Researcher: The target is a Streptomyces molybdenum cofactor oxidoreductase dimerisation domain-containing protein.

Target sequence: MASQGLPLLFPRYDVPTDGMKTVPAKNGQRIGLAATGHAGYAPGQLTAAKVSFSYDGGETWHAATTAQQGGRWSATVDHADAAGESVTLRTELADANGTSVVQTVDDAYAVR

Starting minibinder: SKKRKKITPEEMFNKLLPVIKNMSEEEQKALREDLKRKLERYLEFYGDDPNVTDKELLEIVDFKFDDYEDDIKKILFEVYKEYKKQLQ

Co-folded model of the target and the binder:
Amino acid sequence: MASQGLPLLFPRYDVPTDGMKTVPAKNGQRIGLAATGHAGYAPGQLTAAKVSFSYDGGETWHAATTAQQGGRWSATVDHADAAGESVTLRTELADANGTSVVQTVDDAYAVR
Amino acid sequence: SKKRKKITPEEMFNKLLPVIKNMSEEEQKALREDLKRKLERYLEFYGDDPNVTDKELLEIVDFKFDDYEDDIKKILFEVYKEYKKQLQ
Repeated sequence: MASQGLPLLFPRYDVPTDGMKTVPAKNGQRIGLAATGHAGYAPGQLTAAKVSFSYDGGETWHAATTAQQGGRWSATVDHADAAGESVTLRTELADANGTSVVQTVDDAYAVR
Repeated sequence: SKKRKKITPEEMFNKLLPVIKNMSEEEQKALREDLKRKLERYLEFYGDDPNVTDKELLEIVDFKFDDYEDDIKKILFEVYKEYKKQLQ
């Protein structure tokens, strides 16, 4: 008896950090967004992405701009005044099969 | 069809040598490590996907190498573009 994987999405992030897991203190920092499925689930095309970032462990949030190009998603985050901060990301993704996820990643990267 | 080439850090670094001639040996070593890390993340995230458009690729190179001079980013874009072309 074969089974299909549960329809679960796991966000993936392409953050262009240095070797110390940091990004520069600037506005317009781009982050690539994708999703993988759990245990045999093949995600549908991503149809929505919402990204927020926090410097205080999720007490307050700033919205990132998201964009889709050719079925690929990215977010743009603004860190010009945030040197020394640790960044928490919150990401909401949905695919064309109606599967969605909300993920919060504490200390995803730091700002130098 | 032929086995497609993978982008390597050595290929990227060798293409950059003419434009980085004033960097110290230590700076060149740091650049090589950064190229390796970013290439590994590119391959992990985008794989060998032949459907990455040239516009997408330009944007990816631009944000992944944002700290680099435009000369360097231009060369990196052409190397990634040639790799993508070879996937056809």

Modeller: All structures and binding effects here are computed predictions, not measurements.

Researcher: Binder Lys38, in helix 2, rests against target Pro16, and Phe63, in helix 3, against target Asp14, Pro16 and Arg30. What's the predicted verdict on Lys38Tyr/Phe63Tyr?

Modeller: Unfavourable, with weaker binding and no reliable placement on the target. A new ring at 38 or a hydroxyl at 63 may crowd the Pro16 area.

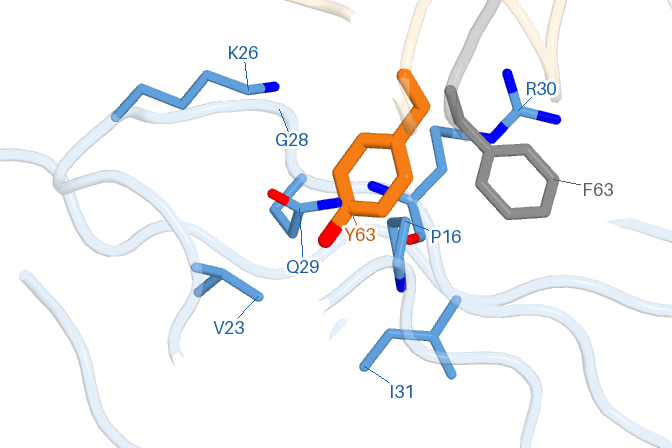
Phe63Tyr overlaid on the parent's pose near target Pro16 and Arg30, with the old side chain gray, the new orange and target residues blue. Dashes in these pictures mark polar contacts in a single prediction; the text counts only contacts that most of the models share.

Researcher: Binder Phe45, in helix 2, covers target strand residues Arg12, Tyr13, Asp14, Gly32, Leu33 and Ala34. Lys38 meets target Pro16, Val52 meets target Arg72, and Lys55 grazes target Gln69. Is Lys38His/Phe45Glu/Val52Gly/Lys55Phe likely to strengthen binding?

Modeller: No, it is predicted to weaken it, and the pose is uncertain. Putting a charge where the ring lay is a plausible cause, though the swaps can't be separated.

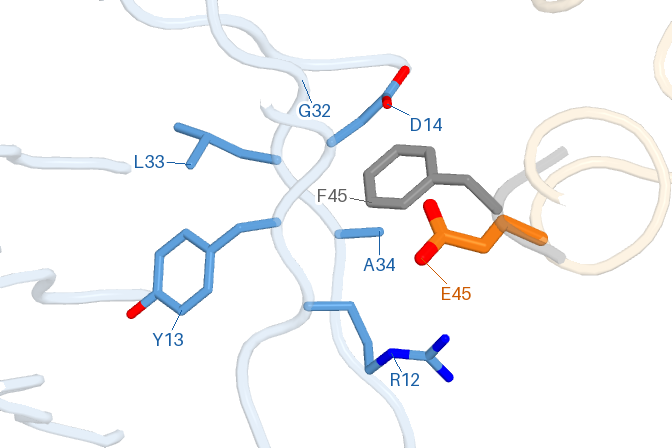
Phe45Glu overlaid on the parent's pose at target Arg12–Asp14 and Gly32–Ala34.

Researcher: Binder Arg41, in helix 2, hydrogen-bonds to target Tyr13's backbone, while Phe63 lies against target Asp14, Pro16 and Arg30. Summarise the predicted consequence of Arg41Asp/Phe63His.

Modeller: Reduced binding, without a dependable pose. Aspartate cannot replace arginine as a hydrogen-bond donor, and might repel target Asp14.

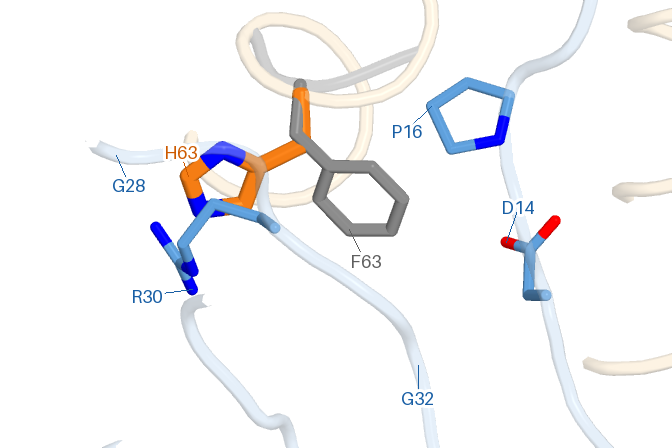
Phe63His overlaid on the parent's pose near target Asp14, Pro16 and Arg30.

Researcher: Binder Phe45 covers the target strands, and Glu59, in helix 3, brushes target Arg30 and Gln69. What is the expected outcome of Phe45Trp/Glu59Met?

Modeller: Probably diminished binding, with no clear docking arrangement. Tryptophan may be too bulky here, although removing the acid near Arg30 could also matter.

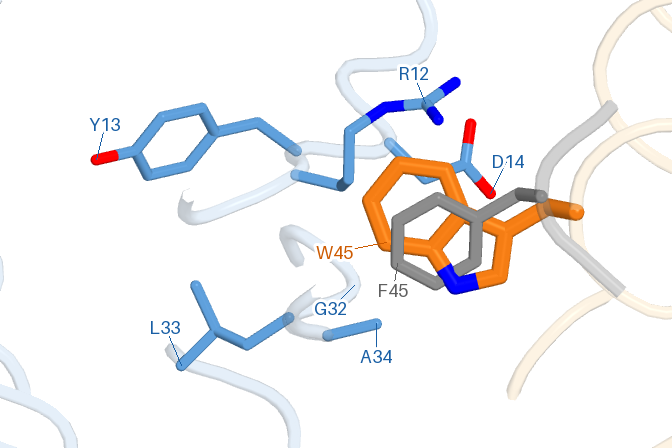
Phe45Trp overlaid on the parent's pose at target Arg12–Asp14 and Gly32–Ala34.

Researcher: Binder Arg37 hydrogen-bonds to target Thr17's backbone and touches Asp18 and Gly19 in the same loop. Glu44 grazes target Arg12, Val52 meets target Arg72, and Lys64 forms a salt bridge with target Asp14. Is binding gained or reduced with Arg37Glu/Glu44Lys/Val52Lys/Lys64Tyr?

Modeller: Reduced, the prediction says, and the pose is unresolved. The new charges at 37, 44 and 52 each face a like charge, so repulsion is plausible.

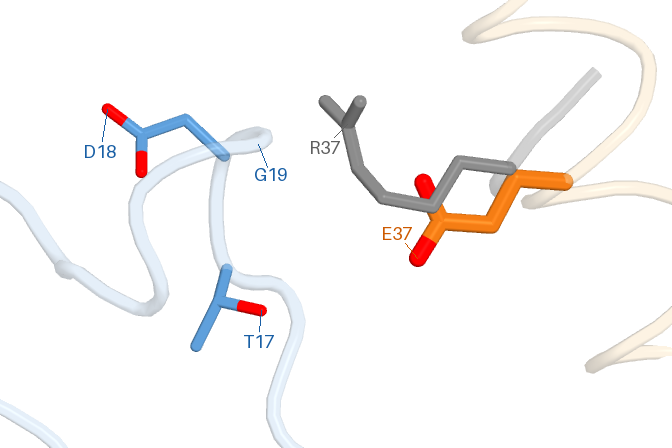
Arg37Glu beside target Thr17, Asp18 and Gly19.

Researcher: Binder Met12 and Glu69 have no lasting target contact. Phe63 meets target Asp14, Pro16 and Arg30, and Lys64 pairs with that Asp14. What's the predicted verdict on Met12Phe/Phe63Asp/Lys64Tyr/Glu69Asp?

Modeller: Favourable: binding improves, and this becomes the parent. Tyr64 hydrogen-bonds to target Asp14 and lies against it and Pro16, while Asp63 only skims target Pro16, Gln29 and Arg30. Phe12 and Asp69 stay off the interface. Binder Arg41 gains contact with target Asp14 and Val15, but Arg37 loses its backbone bond. Tyrosine may take over the old ring's packing while keeping a polar link, though it also appeared in the previous, weaker design.

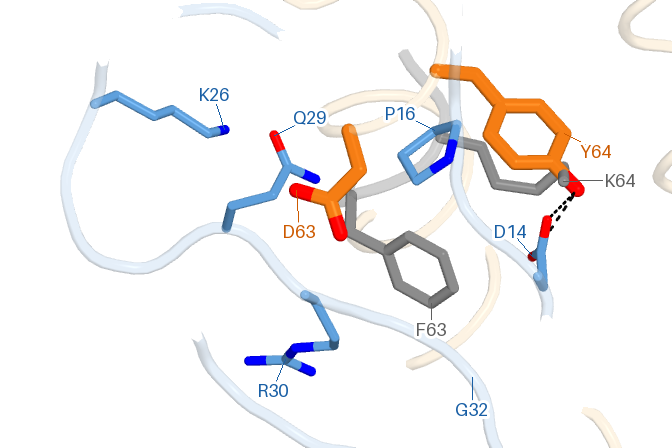
Phe63Asp/Lys64Tyr near target Asp14, Pro16, Gln29 and Arg30.

Researcher: Binder Arg32 has no persistent target partner, and Asp67, in the loop after helix 3, forms a salt bridge with target Arg112. Is Arg32Gln/Asp67Tyr likely to strengthen binding?

Modeller: Yes, the predicted gain is large, and both swaps carry forward. Tyr67 rests against target Asp18 and Arg112, while Gln32 remains unengaged. Binder Arg37 trades packing for hydrogen bonds to target Thr17 and Asp18's backbone, and Arg41 loses a bond to target Val15's backbone. The ring probably offers more surface and removes an acid near Asp18, but Gln32 may contribute indirectly.

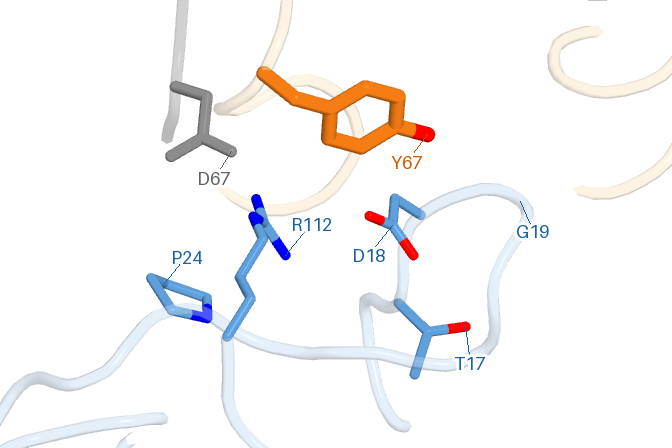
Asp67Tyr beside target Asp18 and Arg112.

Researcher: In this parent, Phe45 covers the strands, Tyr46 leans on target Arg72, and Glu56 pairs with that arginine. Asp63 touches target Pro16 and pairs with target Lys26. Summarise the predicted consequence of Phe45Tyr/Tyr46Ser/Glu56Phe/Asp63Asn.

Modeller: Greatly reduced binding, with no trustworthy pose. Neutralising both acids and shrinking Tyr46 probably strips support from Arg72 and Lys26.

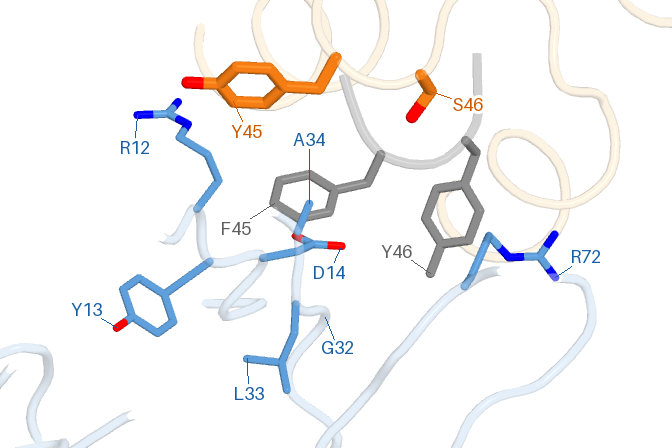
Phe45Tyr/Tyr46Ser overlaid on the parent's pose near target Arg12–Asp14, Gly32–Ala34 and Arg72.

Researcher: Binder Asp71 and Ile75, in helix 4, make no sustained target contact. What is the expected outcome of Asp71Glu/Ile75Val?

Modeller: Probably improved binding, making this the parent. Neither new residue engages the target, so contacts don't explain the gain. Glutamate suits helices better than aspartate does, but an effect on the fold is conjecture.

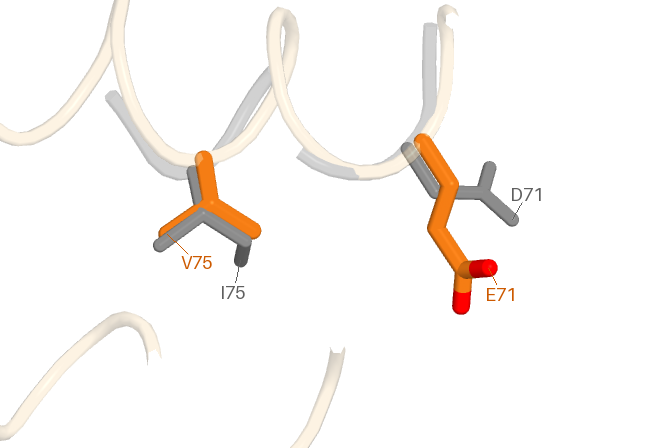
Asp71Glu/Ile75Val, with no target residue close enough to draw.

Researcher: Binder Glu44, Asp49 and Glu59 now form salt bridges with target Arg12, Arg72 and Arg30, respectively. Tyr64 hydrogen-bonds to target Asp14 and touches target Pro16. Is binding gained or reduced with Glu44Gln/Asp49Glu/Glu59Arg/Tyr64Phe?

Modeller: Sharply reduced in the prediction, which settles on no pose. Arg59 would face another arginine, Gln44 lacks the charge, and Phe64 lacks the bonding hydroxyl. Any could contribute.

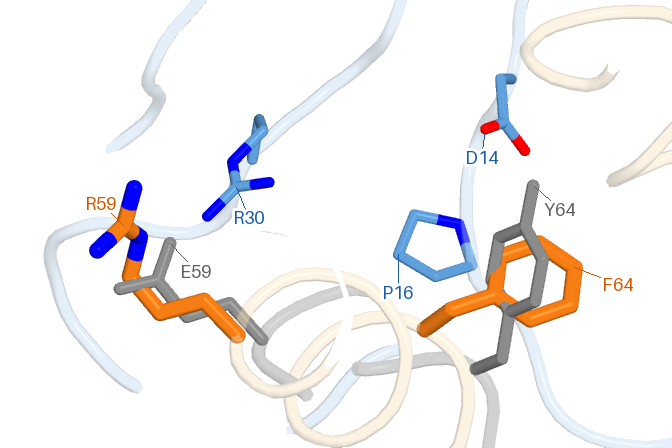
Tyr64Phe/Glu59Arg overlaid on the parent's pose near target Asp14, Pro16 and Arg30.

Researcher: With binder Phe45 on the strands and Glu59 paired with target Arg30, what's the predicted verdict on Phe45Tyr/Glu59Gln?

Modeller: Very unfavourable, with much weaker binding and a doubtful pose. Both changes are chemically modest, suggesting that the strand patch has little room for a hydroxyl, that Arg30 needs a charged partner, or both.

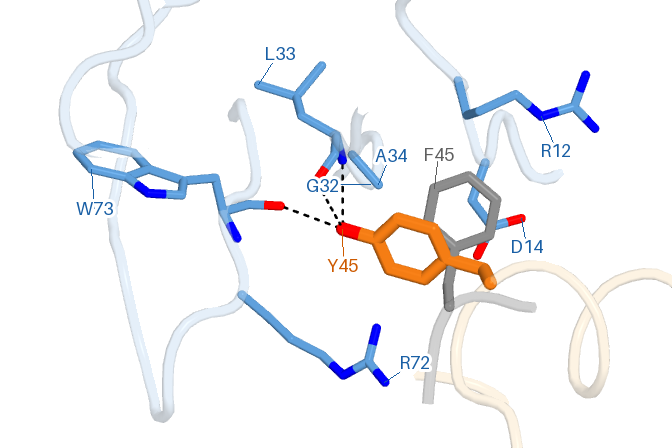
Phe45Tyr near target Arg12, Asp14 and Gly32–Ala34.

Researcher: Binder Phe45 covers that patch, and Asp63 meets target Pro16 and Lys26. Is Phe45His/Asp63Glu likely to strengthen binding?

Modeller: No, it is expected to weaken it greatly, leaving placement uncertain. Histidine is smaller and more polar than phenylalanine, which may spoil the packing. Glutamate keeps the charge but could overreach.

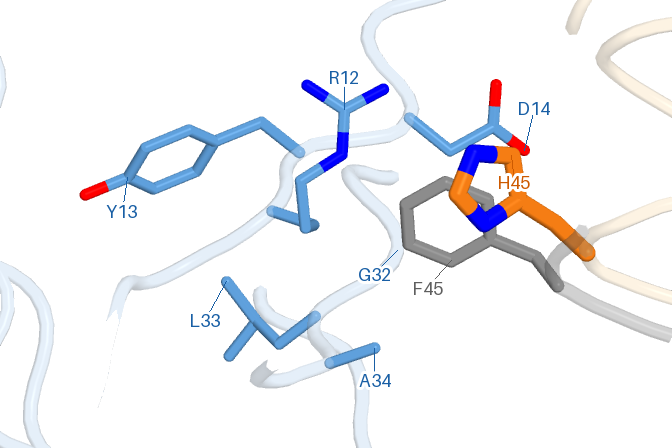
Phe45His overlaid on the parent's pose at target Arg12–Asp14 and Gly32–Ala34.

Researcher: Binder Glu59 pairs with target Arg30, and Tyr64 engages target Asp14 and Pro16. Summarise the predicted consequence of Glu59Asp/Tyr64Glu.

Modeller: Much reduced binding, and no credible pose. Glu64 would replace the ring with an acid facing Asp14, while the shorter Asp59 may fall short of Arg30.

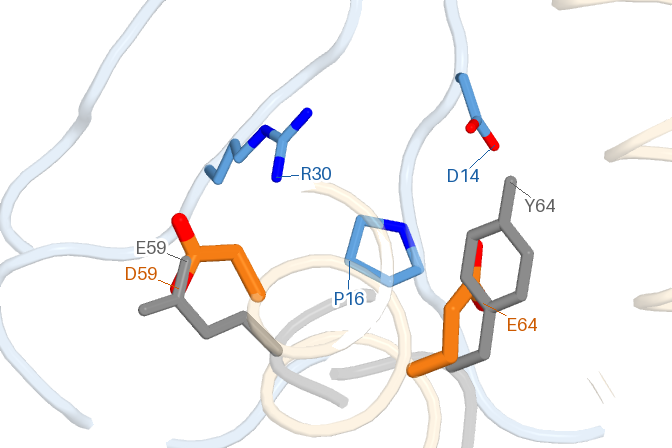
Tyr64Glu/Glu59Asp near target Asp14, Pro16 and Arg30.

Researcher: Binder Lys38 now hydrogen-bonds to target Thr17's backbone. Arg41 bonds to target Tyr13's backbone and pairs with target Asp14, despite the like charge of target Arg12 nearby. Phe45 covers the strands, and Glu59 pairs with target Arg30. What is the expected outcome of Lys38Gly/Arg41Ala/Phe45Ser/Glu59Gln?

Modeller: Probably severely diminished binding, with docking unresolved. Small residues would remove much of helix 2's binding face, likely outweighing any relief from repulsion by Arg12.

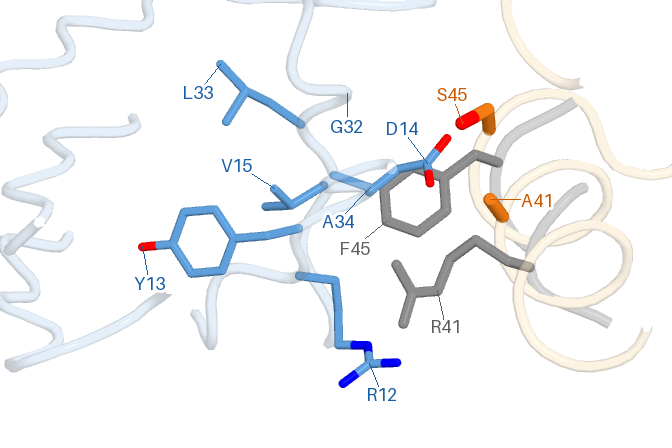
Phe45Ser/Arg41Ala overlaid on the parent's pose at target Arg12–Val15 and Gly32–Ala34.

Researcher: Binder Arg37 now only brushes the target's Thr17–Gly19 loop, while Arg41, Phe45 and Tyr64 all meet target Asp14. Is binding gained or reduced with Arg37Met/Arg41Met/Phe45Gln/Tyr64Leu?

Modeller: Greatly reduced, as modelled, and the pose is unreliable. Methionine and leucine cannot supply the polar bonds to Asp14, and glutamine probably covers the strands poorly.

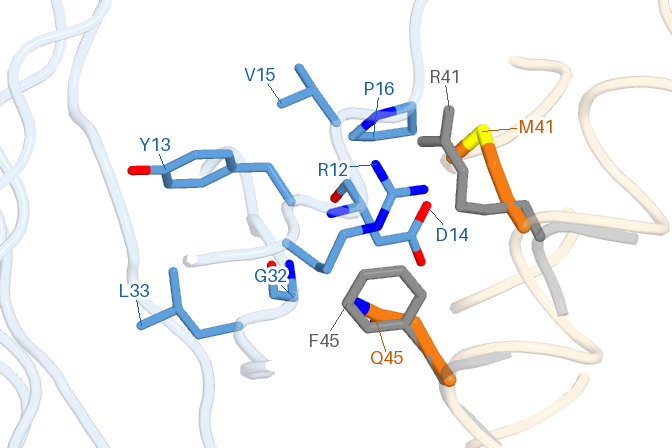
Phe45Gln/Arg41Met overlaid on the parent's pose near target Arg12–Pro16, Gly32 and Leu33.

Researcher: Binder Glu59 pairs with target Arg30, which binder Ile60 grazes. Asp63 meets target Pro16 and Lys26, and Tyr67 rests on target Asp18 and Arg112. What's the predicted verdict on Glu59Tyr/Ile60Lys/Asp63Val/Tyr67Lys?

Modeller: Strongly unfavourable, with far weaker binding and no settled pose. Trading away acids and adding lysines probably clashes with the positive charges of Lys26, Arg30 and Arg112.

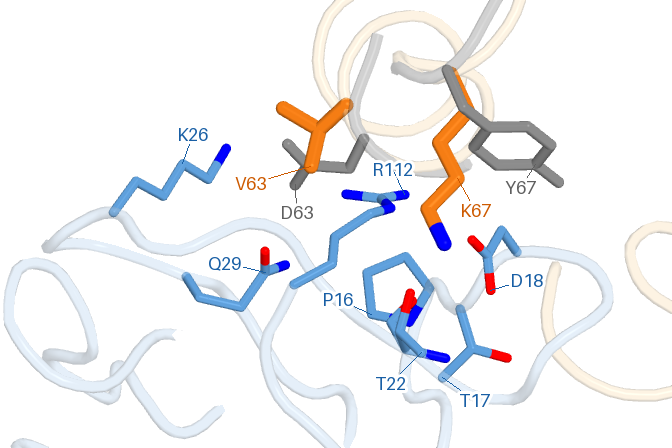
Asp63Val/Tyr67Lys overlaid on the parent's pose near target Pro16, Asp18, Lys26 and Arg112.

Researcher: Binder Glu44 and Glu56 form salt bridges with target Arg12 and Arg72, respectively. Is Glu44Leu/Glu56Asp likely to strengthen binding?

Modeller: No, a large loss is predicted, with the pose in doubt. Leucine cannot pair with Arg12, and aspartate may be too short for Arg72.

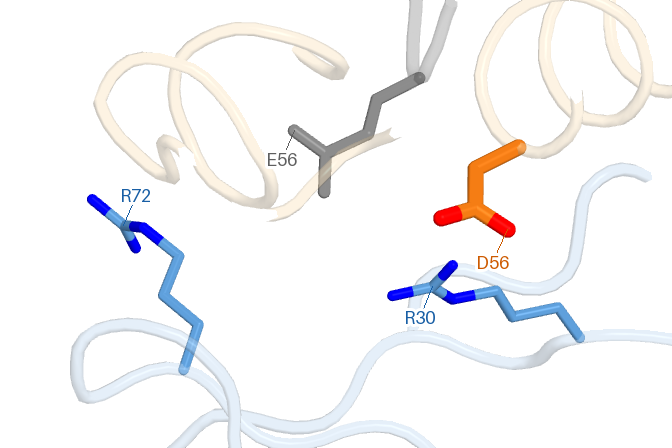
Glu56Asp near target Arg30 and Arg72.

Researcher: Binder Asn22 and Lys36 lack stable target contacts, Arg37 skims the target's Thr17–Gly19 loop, and Tyr67 lies against target Asp18 and Arg112. Summarise the predicted consequence of Asn22Gly/Lys36Asn/Arg37Gln/Tyr67Gly.

Modeller: Greatly reduced binding. None of the new residues holds a target contact, although binder Asp49 gains packing against target Arg72. Losing the ring at 67 is a likely cause, consistent with the gain when it arrived, but the other swaps may loosen the fold or loop contact.

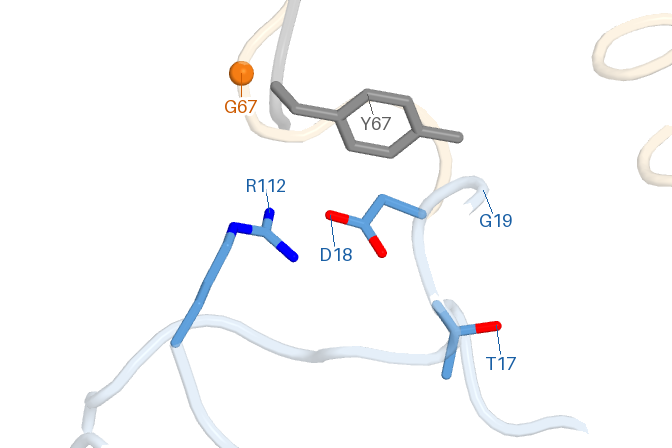
Tyr67Gly near target Asp18 and Arg112.

Researcher: Which design is best overall, and what does this target want?

Modeller: The best carries Met12Phe/Arg32Gln/Phe63Asp/Lys64Tyr/Asp67Tyr/Glu69Asp/Asp71Glu/Ile75Val. It is predicted to bind far better than the start, with a confidently modelled interface.

Final sequence: SKKRKKITPEEFFNKLLPVIKNMSEEEQKALQEDLKRKLERYLEFYGDDPNVTDKELLEIVDDYFDYYDDEIKKVLFEVYKEYKKQLQ

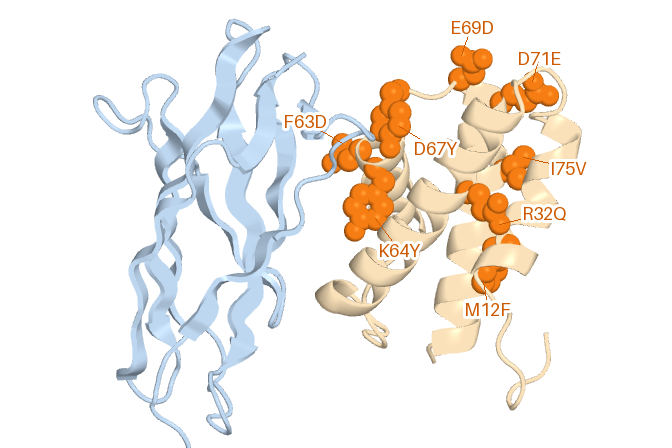
The final complex, with the target pale blue, the binder pale orange and side chains differing from the start as orange spheres.

Modeller: The predictions favour aromatic anchors surrounded by matched charges, though no swap stands alone to prove its effect. On the binder, they favour Phe45 over the target strands; every design replacing it fares worse, even with another ring. Tyr64 supplies a ring for target Pro16 and a hydroxyl for target Asp14, while Tyr67 covers target Asp18 and Arg112. Arg41 serves target Asp14 and Tyr13's backbone, and Lys38 serves target Thr17's backbone.

The target's basic residues favour acidic binder partners: Glu44 for Arg12, Glu59 for Arg30, Asp63 for Lys26, Asp66 for Arg112, and Asp49 and Glu56, backed by Tyr46, for Arg72. The predictions argue against neutralising or reversing these charges, placing acids opposite Asp14, shrinking the aromatic anchors, or assuming that aspartate and glutamate are interchangeable.